Designing a minibinder against the RRS1B TIR domain

This site on the TIR domain of RRS1B, a disease resistance protein from Arabidopsis thaliana, poses a problem of mixed chemistry. Leucines, valines and a tryptophan lie among acidic and basic side chains, next to loops rich in polar groups. A binder has to cover nonpolar surface while compensating any polar group that it takes away from water.

Target sequence: TESEQIVYISCIEEVRYSFVSHLSKALQRKGVNDVFIDSDDSLSNESQSMVERARVSVMILPGNRTVSLDKLVKVLDCQKNKDQVVVPVLYGVRSSETEWLSALDSKGFSSVHHSRKECSDSQLVKETVRDVYEKL

The starting design is a helical minibinder of 91 residues: SELERIDLYATLAMAFYKMLLRNVPPRTPEERRERREARRHFRNAKRLRDLARTITDPNQTPVAIELYRQAKREFEVLFRMFDRLLRRRAQ

In silico complex, binder last:
């Protein structure tokens, strides 16, 4: 049967109405209309349902702010037994910071590595949209 | 499983706090004291997680889980320390 083309985005509140809003609008312009943005510190039942249904989960990982690791583990655990894709986005992190990607690889999660050049938010949005769209 | 989930937590936490320790330098004598304390918690967490990973006997899985939980408590201290620091700098 045909799979839903839901894109789930996990972020922190500080970037929800800026970077993530731009990312969501850019996805919509590409025809990706089922975008669910979750800026909560914990995974609600509704959000968990969306994670389980998503084809792609985007994880916005800041380099200068704390994140809820319990939430992220729950998101990754929801996707572990399904043929879904995780797209980590290193936001505000210098390109030499690869520890997150290595940790995900060490646990066998499907992921798309973002090589971070110290690029504009606009360029990061373009790259992220390209990677998400290619996986749908 | 519970063991796989908590090991995933510890693995991600090690990567995340190693990144914060590298990218958020202390700027004052007080912050340097706090950083020494944060590094101690990170070393404790790493030691506990590494010890938990050496336990392969299925009869001892509860011991491994308890060691992971102790490591998690150390990472939770790190969360509070960095959250406090970063909120202060974002004023």
């Amino acid at each position: 049967t045909e799979s839903e083309q839901i894109v789930y985005i996990s972020c922190i509140e500080e970037v929800r109405y800026s970077f993530v809003s731009h990312l969501s609008k850019a996805l919509q312009r590409k025809g990706v209309n089922d975008v669910f943005i979750d800026s909560d510190d914990s995974l609600s039942n509704e959000s968990q349902s969306m994670v389980e249904r998503a084809r792609v989960s985007v994880m916005i990982l800041p380099g200068n702010r704390t994140v809820s690791l319990d939430k992220l583990v729950k998101v990754l655990d929801c996707q572990k037994n399904k043929d879904q894709v995780v797209v980590p986005v290193l936001y505000g992190v210098r390109s030499s910071e690869t520890e997150w990607l290595s940790a995900l690889d060490s646990k066998g999660f499907s992921s798309v590595h973002h090589s971070r050049k110290e690029c504009s938010d606009s360029q990061l949005v373009k790259e992220t949209v390209r990677d998400v769209y290619e996986k749908l | 499983s519970e063991l796989e989930r908590i090991d995933l937590y510890a693995t991600l936490a090690m990567a995340f706090y190693k990144m914060l320790l590298r990218n958020v330098p202390p700027r004052t004598p007080e912050e340097r004291r706090e950083r020494r304390e944060a590094r101690r918690h990170f070393r404790n967490a790493k030691r506990l997680r590494d010890l938990a990973r050496t336990i392969t006997d299925p009869n001892q899985t509860p011991v491994a889980i308890e060691l992971y939980r102790q490591a998690k408590r150390e990472f939770e201290v790190l969360f509070r320390m960095f959250d406090r620091l970063l909120r202060r700098r974002a004023q």

All structures and binding outcomes here are computational estimates, and none has been measured. A script chooses the substitutions, and each step applies them to the reference, meaning the best design so far. Substituted residues always belong to the binder.

Step 1. Arg5→Trp + Arg87→Gln replaces a helix 1 arginine that rests against target Val73 and a helix 3 arginine with no stable target contact. Predicted binding with this pair worsens sharply. The variant cannot be placed reliably on the target, so its contacts are unknown. A rigid indole may fit poorly where the flexible Arg5 lay, but the substitutions also remove positive charge, and their effects cannot be separated.

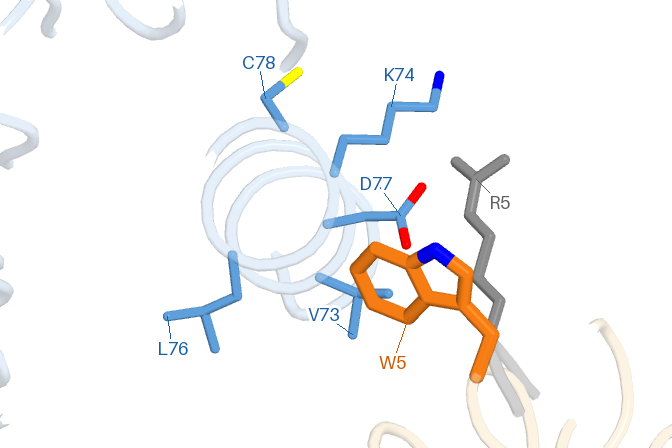
Arg5→Trp overlaid on the reference pose, with the old side chain in gray, the new one in orange, and target residues including Val73, Leu76 and Asp77 in blue. In every panel, a dashed line is a polar contact in that particular model; the description keeps to bonds found in a majority of the models.

Step 2. Leu8→Val shortens a helix 1 side chain that nestles among target Val73, Leu76, Lys107 and Phe109. The substitution weakens predicted binding. Of those partners, valine keeps only Lys107. Elsewhere, binder Leu12 trades target Trp100 for Ala103, and target Glu99 loses binder Ala15 while gaining a salt bridge to binder Lys18. Valine is probably too short to fill the nonpolar patch.

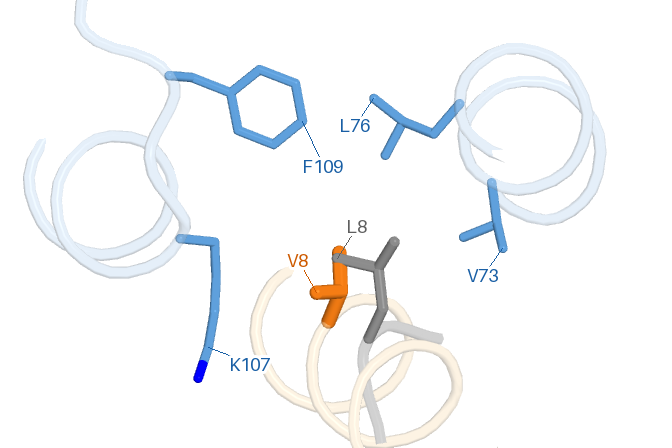
Leu8→Val with target Val73, Leu76, Lys107 and Phe109.

Step 3. Arg22→Met puts a neutral side chain in place of a helix 1 arginine that forms salt bridges with target Glu97 and Glu99. The computed result is a probable large loss in affinity. Methionine still touches Glu97, but the binder shifts, its Asp7 and Leu8 both leaving target Lys107. The positive charge likely helps hold the helix in register against this acidic part of the target.

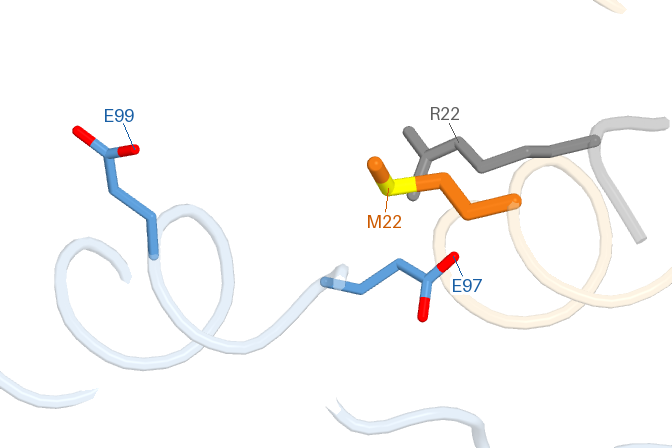
Arg22→Met with target Glu97 and Glu99.

Step 4. Leu8→Trp brings a large aromatic group to the spot where leucine meets target Val73, Leu76, Lys107 and Phe109. Modelled binding with tryptophan worsens greatly, and no dependable arrangement of the complex emerges. Together with the valine result, this suggests that nonpolar character is not enough and that the side chain must also match the space.

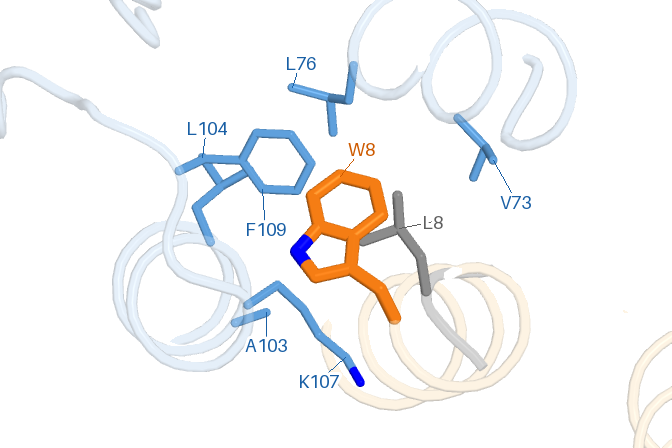
Leu8→Trp overlaid on the reference pose, near target Val73, Leu76, Leu104 and Phe109.

Step 5. Leu8→Ser exchanges the same leucine, with its contacts around target Val73 and Leu76, for a small polar residue. This is predicted to weaken binding severely. The binder's position is left uncertain. Serine presumably leaves the patch uncovered, and its hydroxyl has little to gain from hydrocarbon neighbors.

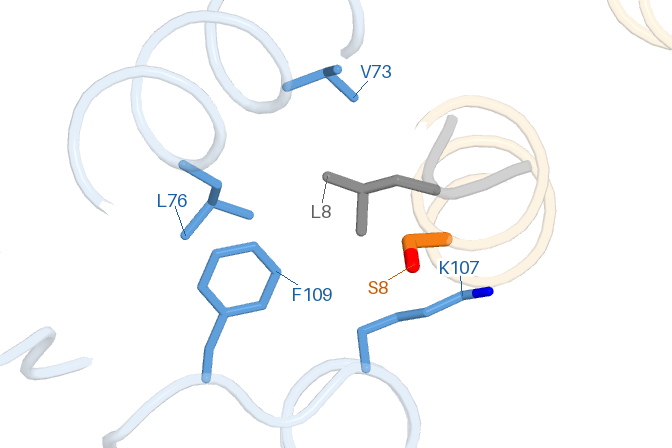
Leu8→Ser overlaid on the reference pose, near target Val73, Leu76, Lys107 and Phe109.

Step 6. Asp7→Tyr replaces the helix 1 aspartate that forms a salt bridge with target Lys107. The prediction points to a large loss in affinity. Tyrosine lies against target Gly108 in a shifted complex, where binder Leu8 loses target Val73 and Lys107, and binder Thr11 loses target Ala103. The ring's new contact seems a poor exchange for the charge pair.

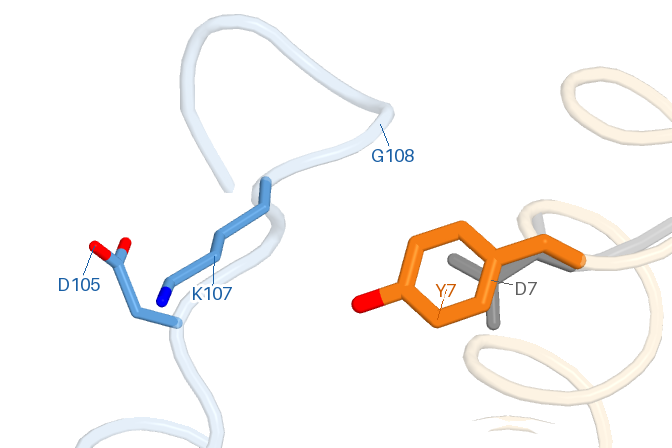
Asp7→Tyr with target Asp105, Lys107 and Gly108, the earlier binder overlaid on the new pose.

Step 7. Asp7→Ser puts a small, neutral, polar residue in place of the aspartate paired with target Lys107. Computed binding with serine worsens markedly. Ser7 makes no lasting contact, and binder Thr11 again leaves target Ala103, although binder Lys18 gains a salt bridge to target Glu99. Since small and large neutral residues both fare badly, the negative charge is probably what matters.

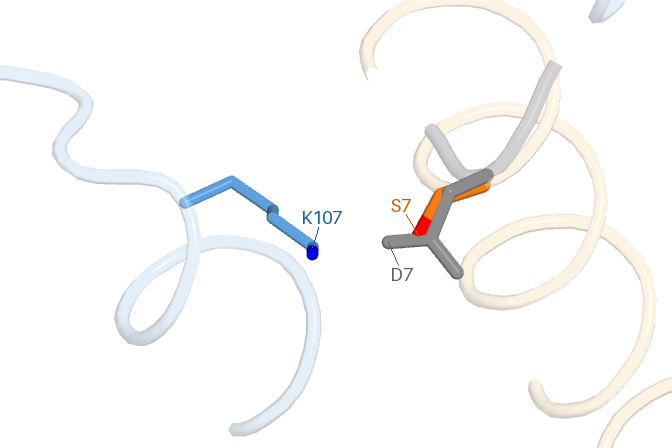
Asp7→Ser with target Lys107.

Step 8. Leu8→Glu introduces an acid where leucine touches target Lys107 as well as Val73, Leu76 and Phe109. The substitution greatly weakens predicted binding, and the modelled complex is too uncertain to interpret. Pairing with the lysine is conceivable, but the cost of stripping water from a carboxylate among nonpolar groups likely outweighs it.

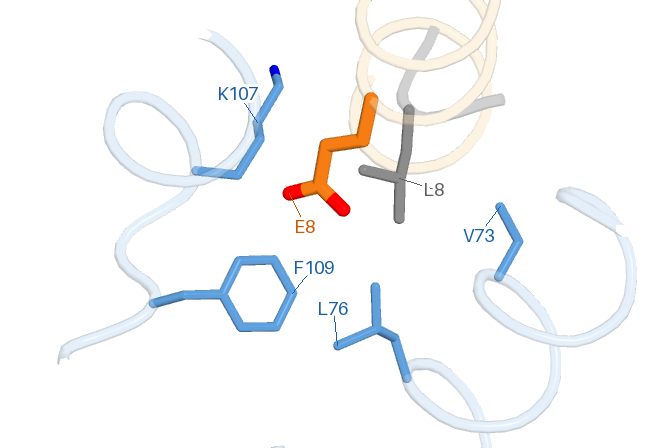
Leu8→Glu with target Val73, Leu76, Lys107 and Phe109.

Step 9. Met19→Phe + Phe79→Ser changes a helix 1 methionine touching target Gly63 and Trp100, and a helix 3 phenylalanine touching target Thr66. The expected result is a loss in affinity. Phe19 meets target Val93, Glu97 and Trp100, and Ser79 hydrogen bonds to Thr66. Meanwhile binder Leu8, Leu12 and Phe16 lose target Leu76, Trp100 and Val67, respectively. The new contacts may come at the expense of packing along helix 1, though neither substitution can be blamed alone.

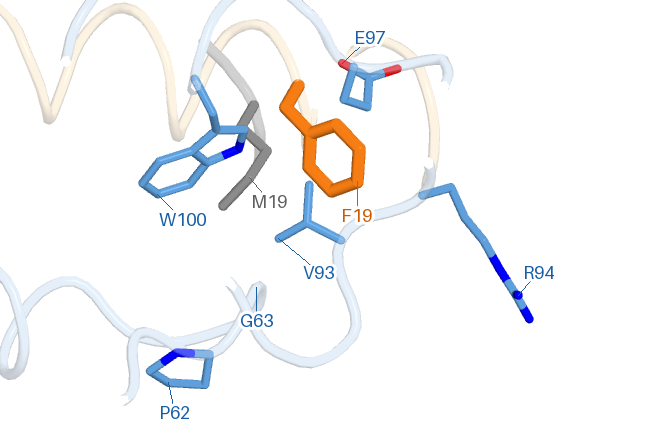
Met19→Phe with target residues including Gly63, Val93, Glu97 and Trp100.

Step 10. Leu12→Phe enlarges a helix 1 residue that sits against target Trp100. Predicted binding with phenylalanine worsens steeply, with no trustworthy placement of the binder. Aromatic rings can pack well against tryptophan, but there may be too little room here for one without displacing the helix.

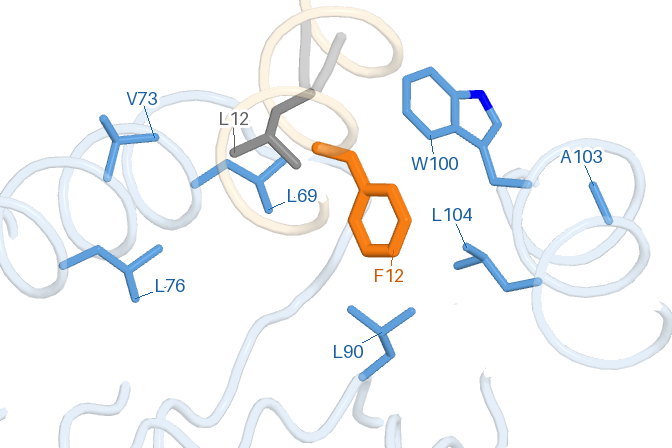
Leu12→Phe with target residues including Leu69, Val73, Leu76 and Trp100.

Step 11. Thr11→Leu puts a larger, nonpolar residue where helix 1 meets target Ala103 and Lys107. The substitution weakens modelled binding by a wide margin. No reliable contacts are available to explain this. One possibility is that the binder and target helices approach too closely here to admit leucine.

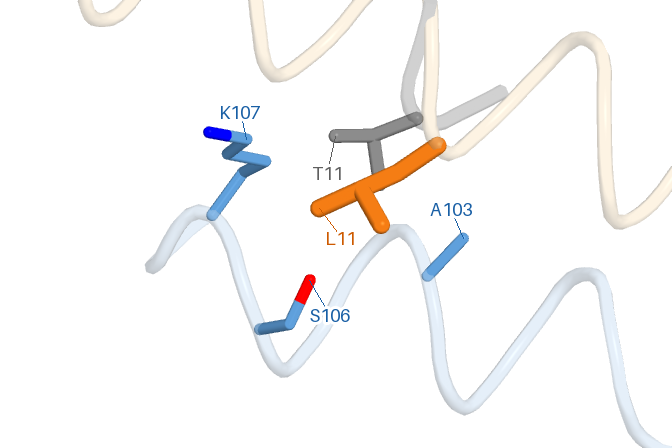
Thr11→Leu overlaid on the reference pose, near target Ala103, Ser106 and Lys107.

Step 12. Asn23→Thr alters the end of helix 1, where asparagine touches target Glu97 and hydrogen bonds to it. The calculation indicates a probable loss in affinity. Threonine has no persistent target contact, while binder Lys18 comes to lie against target Glu99. The shorter, branched side chain probably cannot reach the partners available to the amide.

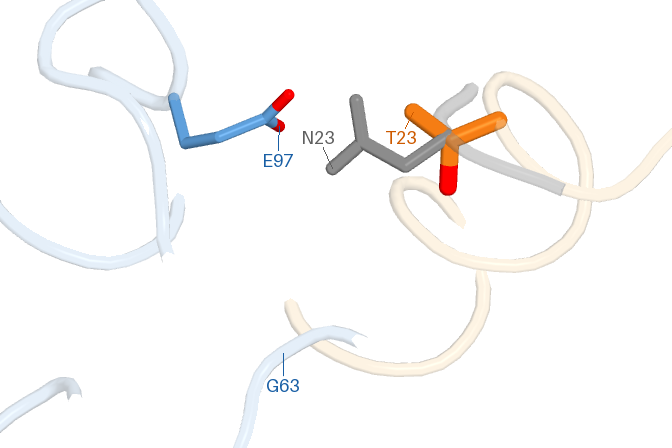
Asn23→Thr with target Gly63 and Glu97.

Step 13. Ala10→Ser + Leu21→Ala changes helix 1 residues that have no stable contact with the target. Predicted binding with this pair improves, and the variant replaces the starting design as the reference. Neither new residue engages the target. Elsewhere, binder Lys18 meets target Glu99, binder Asn23 hydrogen bonds to the backbone of target Arg94, binder Phe79 moves from target Thr66 to Leu69, and binder Met19 leaves target Gly63. The effect may be an indirect adjustment in how the helices sit, but the contacts do not establish the cause or show which substitution is responsible.

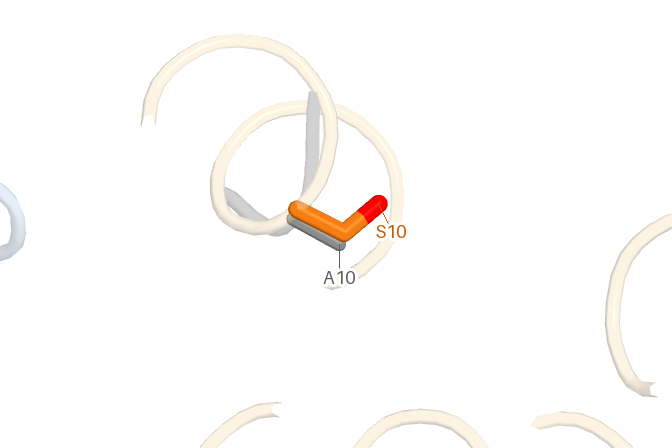
Ala10→Ser, with no target residue near enough to be drawn.

Step 14. Leu8→Gln places a neutral amide where leucine, in the new reference, still contacts target Val73, Leu76, Lys107 and Phe109. The substitution is predicted to weaken binding greatly, and the binder finds no well-defined position. Glutamine is uncharged and fairly close to leucine in size, which suggests that polarity itself is unwelcome here.

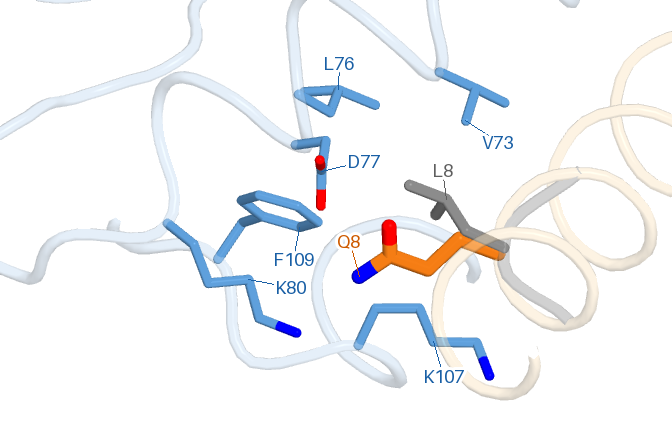
Leu8→Gln overlaid on the reference pose, near target Val73, Leu76, Lys107 and Phe109.

Step 15. Leu12→Lys + Asn23→Lys replaces a leucine that now touches target Leu76 and Trp100, and the asparagine bonded to the backbone of target Arg94. The predicted outcome is a large loss in affinity. The complex is too uncertain to assign contacts. Burying a charge at position 12 is a plausible cause, but replacing Asn23 was already unfavorable in step 12, so either change could contribute.

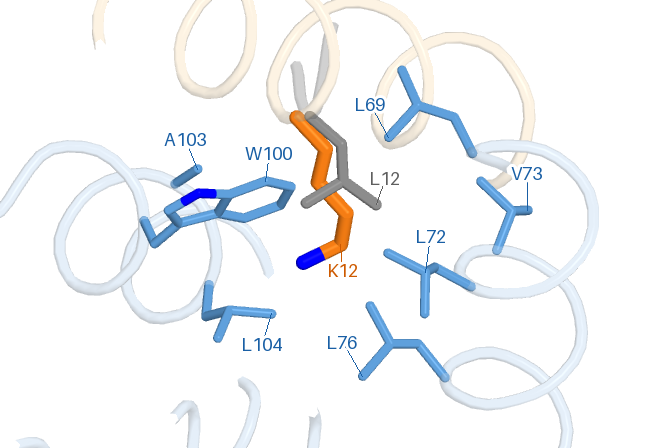
Leu12→Lys overlaid on the reference pose, near target Leu72, Val73, Leu76 and Trp100.

Step 16. Leu12→Tyr sets a phenol ring in place of the leucine beside target Leu76 and Trp100. Computed binding with tyrosine worsens sharply. The new side chain reaches target Leu72, Val73, Trp100, Ala103, Leu104 and Lys107, yet binder Asp7 loses its salt bridge to Lys107, and binder Leu8 loses target Leu76 and Phe109. The ring appears to make room for itself at its neighbors' expense, so broader contact at one position need not mean a better interface.

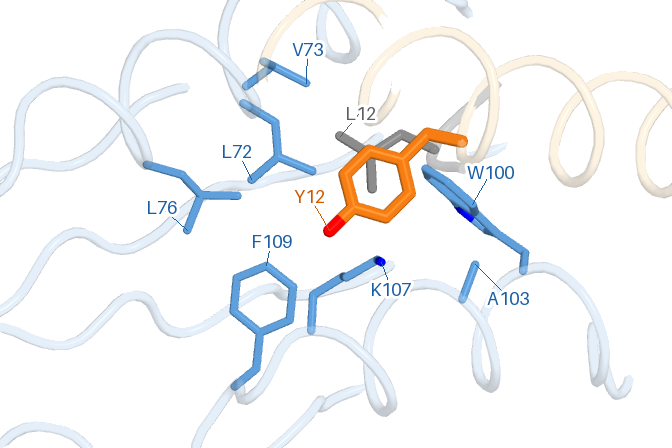
Leu12→Tyr with target residues including Leu72, Val73, Trp100, Ala103 and Lys107.

Step 17. Leu12→Trp puts a still larger ring at the position facing target Leu76 and Trp100. This severely weakens predicted binding and yields no credible bound arrangement. Phenylalanine, tyrosine and tryptophan all fare much worse than leucine, consistent with a space that does not suit bulky, flat side chains.

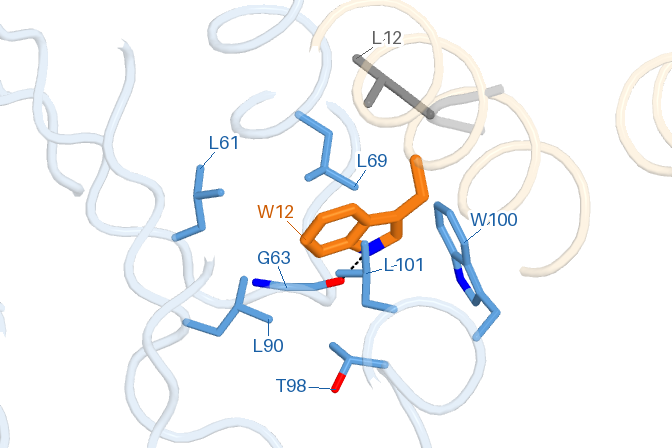
Leu12→Trp with target residues including Leu61, Leu69, Leu90 and Trp100.

Step 18. Phe16→Gln exchanges a helix 1 ring lying against target Thr66, Val67, Leu69 and Trp100 for a polar amide. The calculation indicates a probable gain in affinity, and the variant becomes the reference. Glutamine keeps the contacts with Thr66, Leu69 and Trp100 and adds a hydrogen bond to the backbone of Val67. Binder Ala15 gains target Trp100 and binder Met19 gains target Gly63 and Glu99, while binder Asn23 and Leu86 lose target Arg94 and Asn64, respectively. Glutamine likely suits this border between nonpolar surface and loop because its methylenes can pack while its amide satisfies a backbone group, which phenylalanine cannot do.

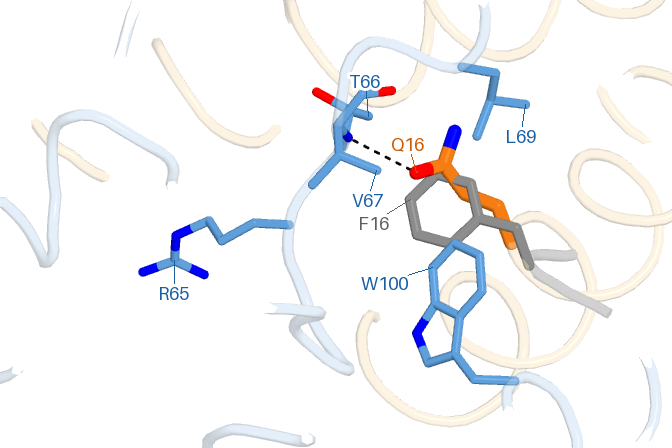
Phe16→Gln with target Arg65, Thr66, Val67, Leu69 and Trp100.

Step 19. Ala13→Val + Ala15→His enlarges two helix 1 alanines, the first only grazing target Leu69 and the second resting against target Glu99 and Trp100. Predicted binding with this pair worsens greatly, and the binder cannot be positioned with confidence. Crowding where the helix runs close to the target is a reasonable guess, but neither substitution is tested alone.

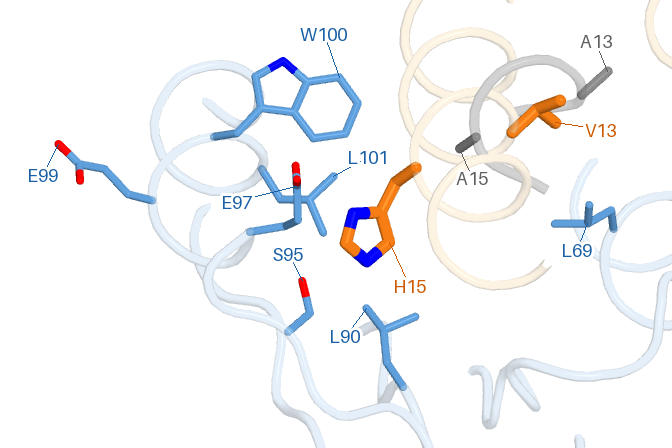
Ala13→Val + Ala15→His with target residues including Leu69, Glu97, Glu99 and Trp100.

The best design overall is the reference from step 18, which carries Ala10→Ser + Phe16→Gln + Leu21→Ala and is predicted to bind far better than the starting design.

Final sequence: SELERIDLYSTLAMAQYKMLARNVPPRTPEERRERREARRHFRNAKRLRDLARTITDPNQTPVAIELYRQAKREFEVLFRMFDRLLRRRAQ

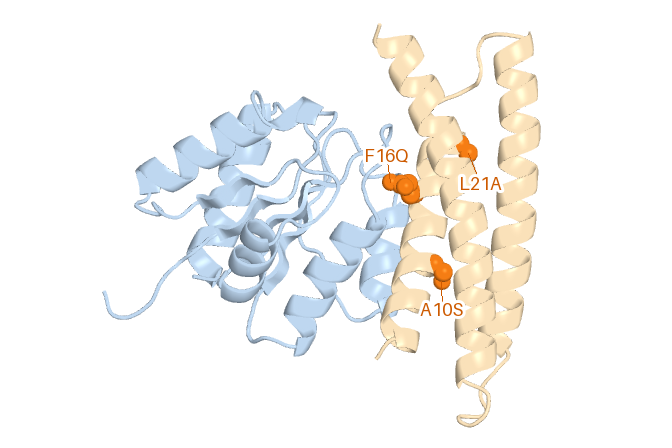
The whole final complex, with the target in pale blue, the binder in pale orange, and the side chains that differ from the start as orange spheres.

The predictions favor a binder that lays one helix across the target's nonpolar patch with closely fitted side chains. Leucine is preferred at binder position 8, against target Val73 and Leu76, over every smaller, larger, polar or charged alternative tried. It is also preferred to aromatic residues at position 12, against target Trp100. Nearby, the favored design keeps compact residues at binder Thr11, Ala13 and Ala15, and retains Met19 and Phe79, although of these only Thr11 is tested alone.

Around that core, the predictions favor matched polar groups: an acid at binder position 7 for target Lys107, and arginine at position 22 for target Glu97 and Glu99. Amides suit the target's loops, with binder Gln16 bonding to the backbone of target Val67, and binder Asn23 bonding in the final model to target Glu97 and the Gly63 backbone. The changes to avoid are added bulk at positions 8, 11 and 12, a shorter or polar side chain at position 8, loss of charge at position 7 or 22, and loss of the amide at position 23.